The starting design was a 94-residue helical minibinder set against an HPt domain-containing protein from Bacteroidota. All structures and binding effects described here were computed, not measured.

Target sequence: MNADGKMTYIDLTNLKAISRDDSARMHKYLVQFEHLIPERTHQLEKALTDQNRLRIRQILHKMSPQLQFFGIQNIMVTVQRLEFEYETMSLLELEQLVNEIIVKLQGALFEVSEYIRLHFK

Starting binder: SLEEEIEELKEAIEEVVEELEKMLDEEEHKDALKALKIIKKAVKKGKIKELKKAENALDDVVFVSGLDIEQVKKMWDILRLLDDLIEVIKKAES

A model of the two together, with the target as the first chain:
């Protein structure tokens, strides 16, 4: 979180809109995201270790709604590239892109956890 | 009339629930389907307490059920209509 409280990895504009001024609803969605990200990160790490390219694509495809609704747009080009090129991409490039996604998910997780701590206790 | 508005909202909710159920897989989306069953029962009863419980049940599964973007949008439509229904019932009971 930067000096303005502006987040680098997440943008909560969409989440605030769908919560419609219901802070309890927003808190539930943030907690669901906070729980989900470590699970998805572990699944990606496992799939990368196994060199299971199809599994990587499947995991990223299922994450797409979360990435869109929590405004994690800075990784969408990378996710889209993996979804279309996962079979033909070199192993080195595959590892680089998946690791980039994992780093950005960890940044997003930190920002969600801080937002919950600051606004919901 | 408020009674007509209540019936229109119930019908709208039932329609969107039915549309979403057609988009879901019984094996992959069990939690979402369970929440939708709770919604249908609560709409039939028309009680604010039951509708709020049903709303919470759906809210609990929005991001954990493995839905795509179009399915999540329909869940939000249902949540919006439930909020509207609760408000109209409150007006009718006041």
């Amino acid at each position: 979180m930067n000096a303005d409280g502006k987040m680098t990895y997440i943008d909560l504009t969409n989440l605030k809109a769908i919560s419609r001024d219901d802070s309890a609803r927003m808190h539930k969605y943030l907690v669901q995201f906070e729980h989900l990200i470590p699970e998805r990160t572990h699944q990606l790490e496992k799939a990368l270790t196994d060199q299971n390219r199809l599994r990587i694509r499947q995991i990223l495809h299922k994450m797409s709604p979360q990435l869109q609704f929590f405004g994690i747009q800075n990784i969408m080009v990378t996710v889209q590239r993996l979804e279309f090129e996962y079979e033909t991409m070199s192993l080195l490039e595959l590892e680089q892109l998946v690791n980039e996604i994992i780093v950005k998910l960890q940044g997003a997780l930190f920002e969600v956890s801080e937002y919950i701590r600051l606004h919901f206790k | 009339s408020l009674e007509e508005e209540i019936e229109e909202l119930k019908e709208a909710i039932e329609e969107v629930v039915e549309e979403l159920e057609k988009m879901l897989d019984e094996e992959e989306h069990k939690d979402a389907l369970k929440a939708l069953k709770i919604i249908k029962k609560a709409v039939k009863k028309g009680k604010i307490k039951e509708l709020k419980k049903a709303e919470n049940a759906l809210d609990d599964v929005v991001f954990v059920s493995g839905l795509d973007i179009e399915q999540v949008k329909k869940m939000w439509d249902i949540l919006r209509l439930l909020d509207d229904l609760i408000e109209v019932i409150k007006k009718a009971e006041s």

The binder sat on a mostly helical face of the target, using helices 3 and 4 and the loop between them. Its acidic E55, D59, D60 and D83 formed salt bridges with the target's basic patch of R20, R25 and K28, while binder E28 paired with target K62. Loop residues V62, F63 and V64 lay around target Y29 and Q32, and I69, V72 and W76 of helix 4 rested against target F69.

## F63S

Binder F63 touched target Y29, Q32, Q66, F69 and F70. Replacing it with serine presumably made the binder inferior to the running best, then still the starting design. The mutant could not be placed reliably on the target, probably because a small polar side chain cannot cover this aromatic surface.

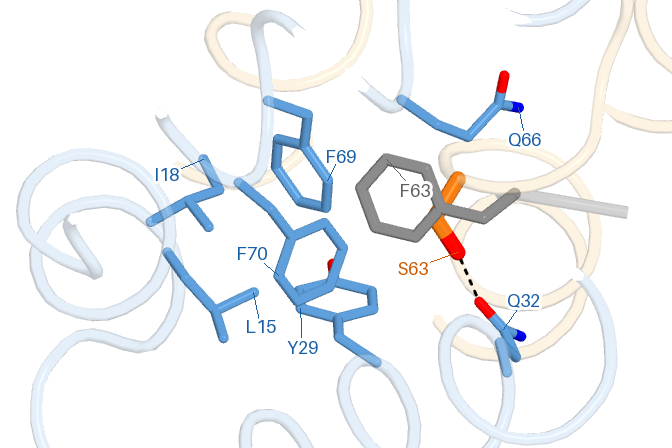
F63S, with the old side chain gray, the new one orange and target residues, including Y29, F69 and F70, blue. Each close-up shows one of several predicted models, with close polar atoms joined by dashes; the text counts only contacts that most of the models share.

## I69M

In helix 4, binder I69 touched only target F69. Mutation to methionine greatly boosted predicted binding, and this mutant became the running best. M69 reached target P65 and Q68 as well as F69, suggesting that a longer, flexible chain followed the surface better than branched isoleucine.

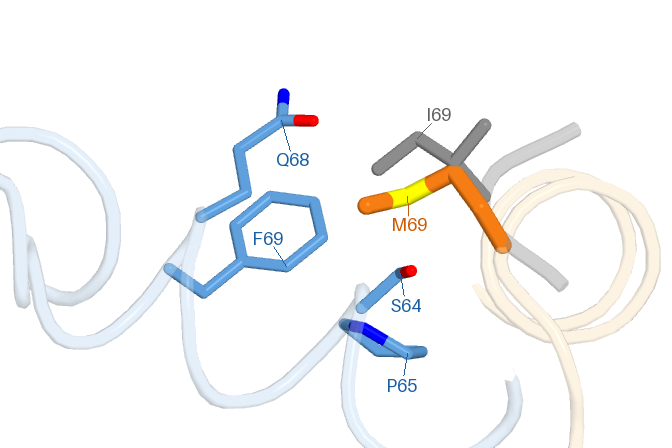
I69M beside target S64, P65, Q68 and F69.

## F63I

Binder F63 now lay against target L15, I18, Y29, Q32, P65, F69 and F70. With F63I in place, modelled binding was weaker than for the running best. Isoleucine kept the backbone hydrogen bonds to target Q32 and Q66 and added F33, but lost L15, I18 and P65. Its branched shape may have fitted poorly.

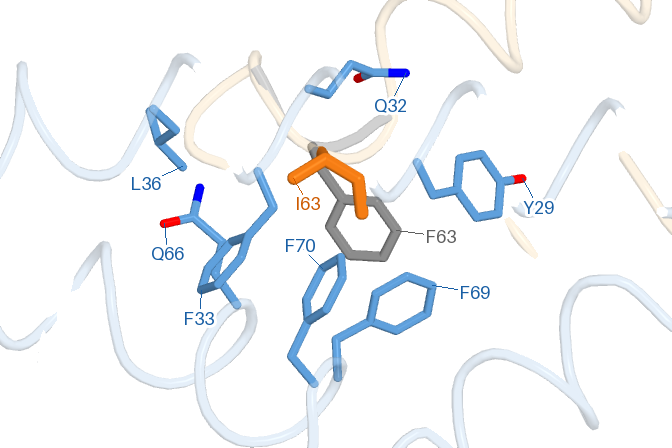
F63I among target Y29, Q32, F33, F69 and F70.

## E50D and V72A

Binder E50, in helix 3, made no lasting target contact, while V72 in helix 4 touched target P65. Together, E50D and V72A were predicted to improve on the running best, and both were carried forward. A72 still touched P65, D50 stayed uninvolved, and binder D68 came to rest on target H61. The smaller alanine may have let the helix settle, but neither mutation was tested alone.

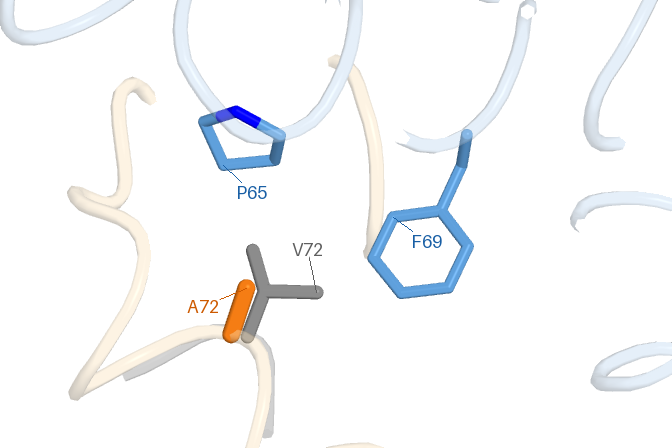
V72A beside target P65 and F69.

## L79D

Binder L79, in helix 4, only grazed target R20, R25 and Y29. L79D reduced predicted binding. The aspartate formed salt bridges with both arginines, but binder F63 lost target P65 and binder D68 lost target H61. The new charge pairs may have come at the expense of packing elsewhere.

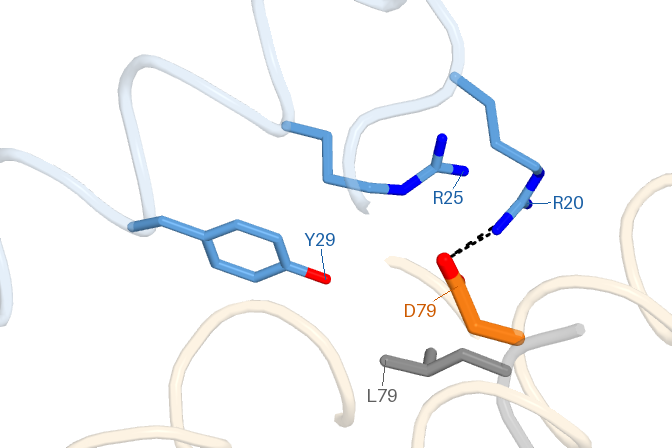
L79D near target R20, R25 and Y29.

## V16T and V62I

Binder V16, in helix 1, had no regular target partner; V62 in the loop touched target Y29 and made a backbone hydrogen bond with Q32. With V16T and V62I, computed binding was about the same as for the running best. Both positions kept their roles, so isoleucine's extra carbon apparently added little.

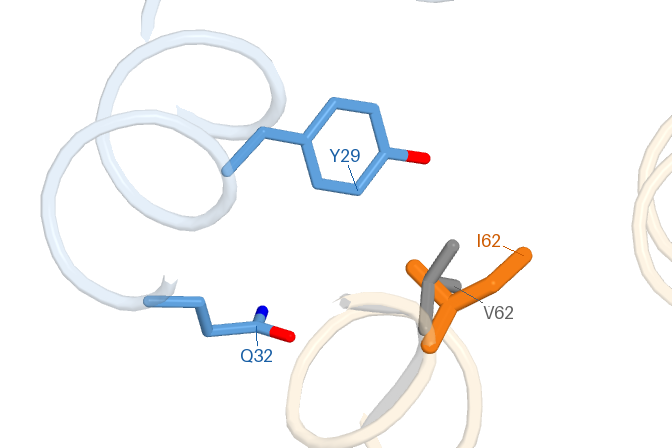
V62I beside target Y29 and Q32.

## L67Q and R80D

Binder L67, in the loop, brushed target K62 and P65, while R80 in helix 4 met target R20 through packing and a backbone hydrogen bond. L67Q with R80D presumably made the binder far inferior to the running best. No dependable bound arrangement emerged, leaving it unclear whether the lost leucine, the reversed charge or both mattered.

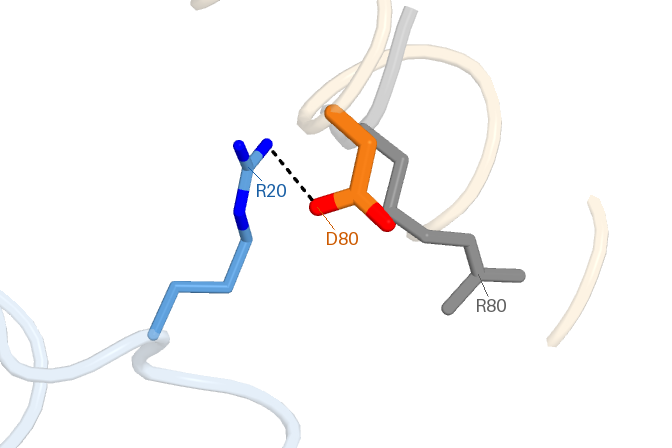
R80D beside target R20.

## D83Y

Binder D83, in helix 4, formed salt bridges with target R20 and R25. D83Y did not appreciably alter predicted binding. Tyrosine gave up both bridges but still leaned on R20. Contacts shifted elsewhere, and gains such as binder W76 against target P65 may have offset the losses.

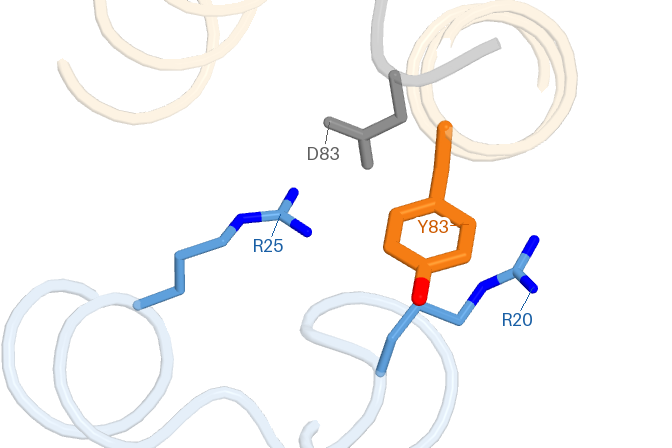
D83Y beside target R20 and R25.

## N56D

Binder N56, in helix 3, scarcely reached target K28. With N56D, expected binding stayed close to that of the running best. The aspartate gained a salt bridge to K28, perhaps worth little because binder D60 already paired with that lysine.

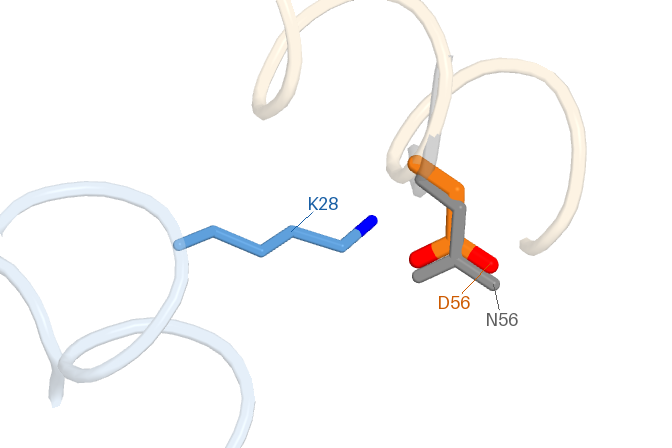
N56D beside target K28.

## F63L and D68Q

In the binder's loop, F63 spanned the target's hydrophobic patch and D68 rested on target H61. F63L with D68Q was predicted to be far inferior to the running best. Leucine kept its packing only against target Y29, Q32 and F70, while the glutamine hydrogen-bonded to H61. Reduced hydrophobic coverage plausibly contributed, though the two effects could not be separated.

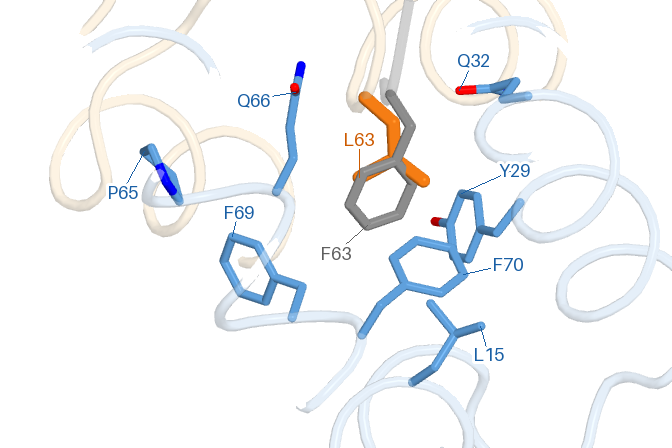
F63L among target L15, Y29, Q32, F69 and F70.

## D59N and F63S

Binder D59, in helix 3, formed a salt bridge with target R25 and a hydrogen bond with target Y29, which binder F63 also touched. Combining D59N and F63S sharply reduced predicted binding. The mutant had no trustworthy placement. F63S had already been unfavorable alone, and neutralizing D59 probably compounded the loss.

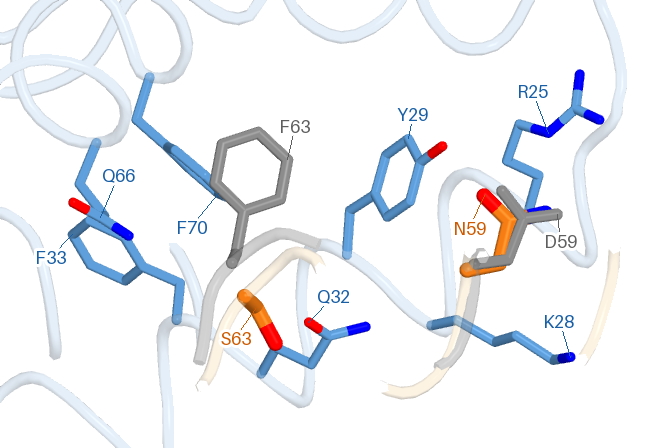
D59N and F63S laid onto the earlier design's pose, near target R25, Y29, Q32 and F70.

## D68K

Binder D68 touched target H61 from the loop. With lysine there, modelled binding was much weaker than for the running best. K68 only skimmed target H61 and P65, and binder F63 lost target I18 and P65. A positive charge near target H61 and K62 may have unsettled the loop.

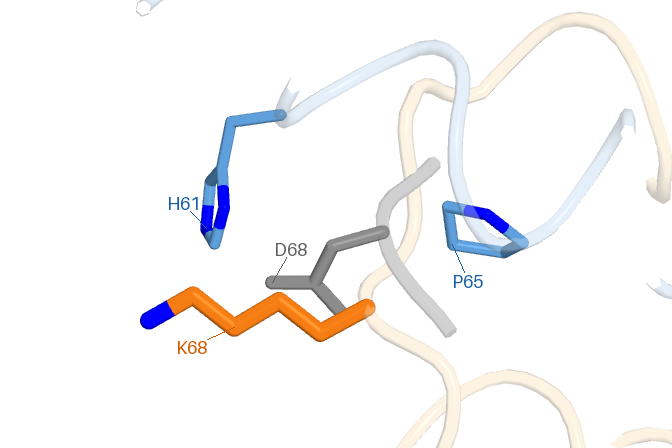
D68K near target H61 and P65.

## R80M

Binder R80 lay against target R20. R80M presumably left the binder on par with the running best. Methionine preserved both the packing and the backbone hydrogen bond, suggesting that neither needed a positive charge.

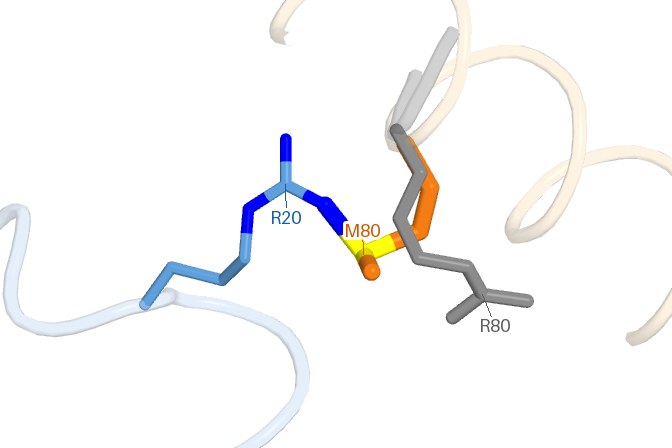
R80M beside target R20.

## D59A and E93R

Binder D59 engaged target R25 and Y29, whereas E93, late in helix 4, had no persistent target contact. D59A with E93R reduced computed binding. Alanine retained only the backbone hydrogen bond to target Q32, and R93 remained uninvolved. Losing the aspartate was the likelier cause, although it was not isolated.

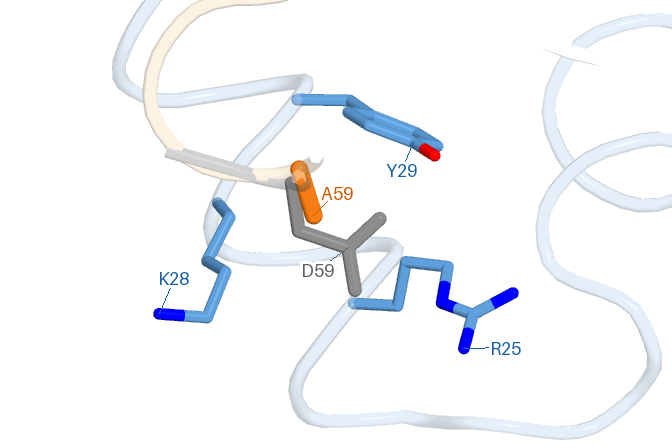
D59A near target R25, K28 and Y29.

## E55P and L67Y

Binder E55, in helix 3, paired with target R25, and L67 lightly touched target K62 and P65. With E55P and L67Y, predicted binding was much weaker than for the running best. The salt bridge vanished, tyrosine gained nothing, and binder V62 and F63 lost their backbone hydrogen bonds to target Q32. Proline may have distorted the helix, or tyrosine the loop.

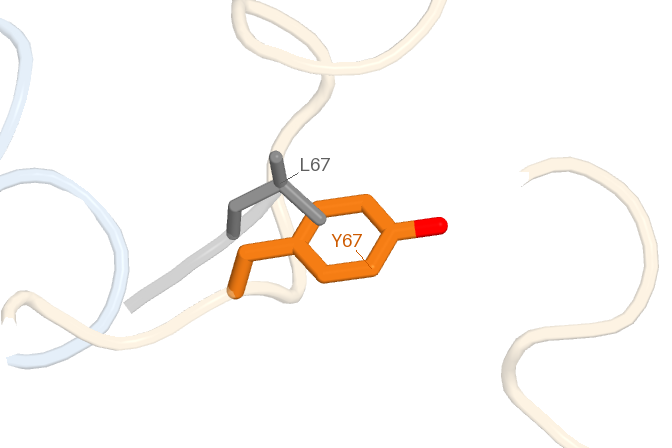
L67Y, with no target residue close enough to draw.

## V64A

In the loop, binder V64 met target Q32 through packing and a backbone hydrogen bond. V64A was predicted to leave the binder level with the running best. Alanine kept both interactions, so valine's branches seemed dispensable.

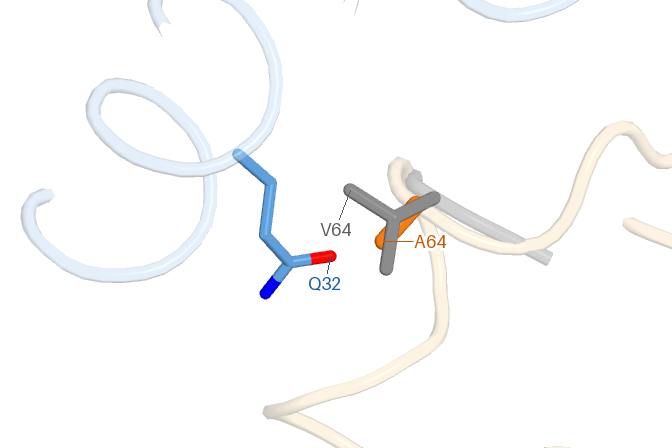
V64A beside target Q32.

## W76F

Binder W76, in helix 4, rested on target I18 and F69. W76F boosted predicted binding and was carried into the running best. Phenylalanine kept both partners and added target Y29, suggesting that the smaller ring seated better among them.

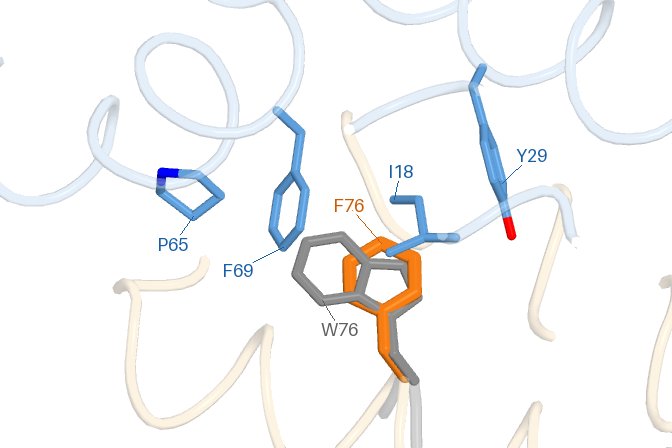
W76F among target I18, Y29, P65 and F69.

## F63M

Binder F63 touched target L15, I18, Y29, Q32, P65, Q66, F69 and F70. With F63M, expected binding was about the same as for the running best. Methionine kept the backbone hydrogen bonds but packed against only Y29, Q32, F69 and F70. The contacts did not explain why it was tolerated when isoleucine was not; its flexibility or the changed binder background may have helped.

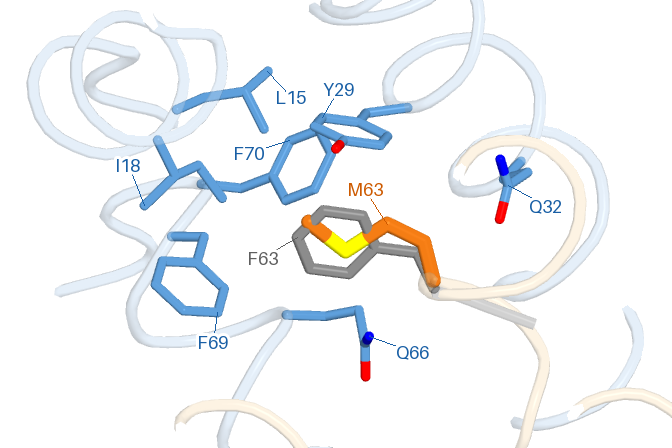
F63M among target L15, I18, Y29, Q32, F69 and F70.

## V64S

Binder V64 still lay against target Q32. V64S presumably left the binder on par with the running best. Serine kept the existing interactions and added a hydrogen bond to Q32, which may merely have replaced one with water.

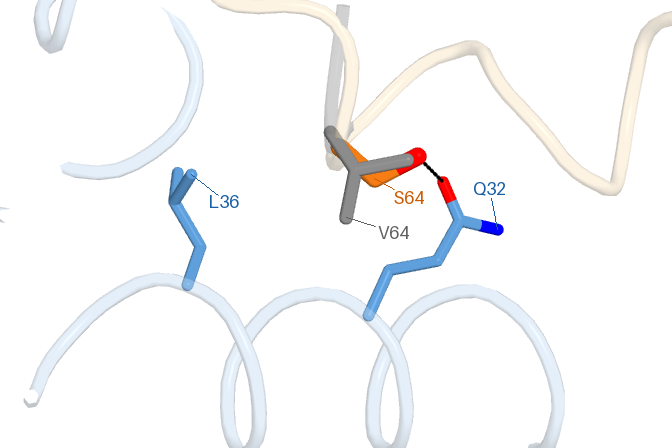
V64S beside target Q32 and L36.

## The best design and what the target favors

The overall best design carried E50D, I69M, V72A and W76F. It was predicted to bind far better than the start, with a confidently modelled interface.

Final binder: SLEEEIEELKEAIEEVVEELEKMLDEEEHKDALKALKIIKKAVKKGKIKDLKKAENALDDVVFVSGLDMEQAKKMFDILRLLDDLIEVIKKAES

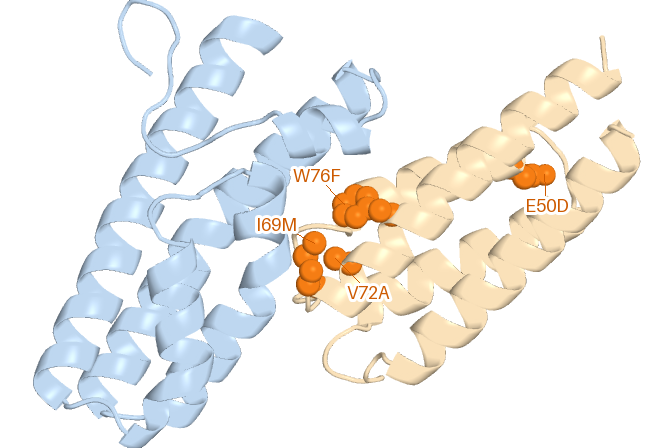
The final complex, with the target pale blue, the binder pale orange and side chains that differ from the start as orange spheres.

The predictions favored a well-fitted hydrophobic cover over target I18, Y29, P65, F69 and F70. Binder position 63 was its center, best filled by phenylalanine or methionine rather than serine or isoleucine. Methionine at 69 gave the largest gain, and phenylalanine outdid tryptophan at 76. Alanine suited 72, though it was tested only alongside E50D.

Around that core, the predictions favored keeping binder E55 and D59 acidic opposite target R25, on evidence from paired mutations, and preserving the loop's backbone hydrogen bonds to target Q32. Binder positions 56, 62, 64 and 83 tolerated the substitutions tried, and 80 accepted methionine. Extra salt bridges brought no predicted gain. The changes to avoid were aspartate at 79, lysine at 68, and the pairs L67Q with R80D, F63L with D68Q, and E55P with L67Y.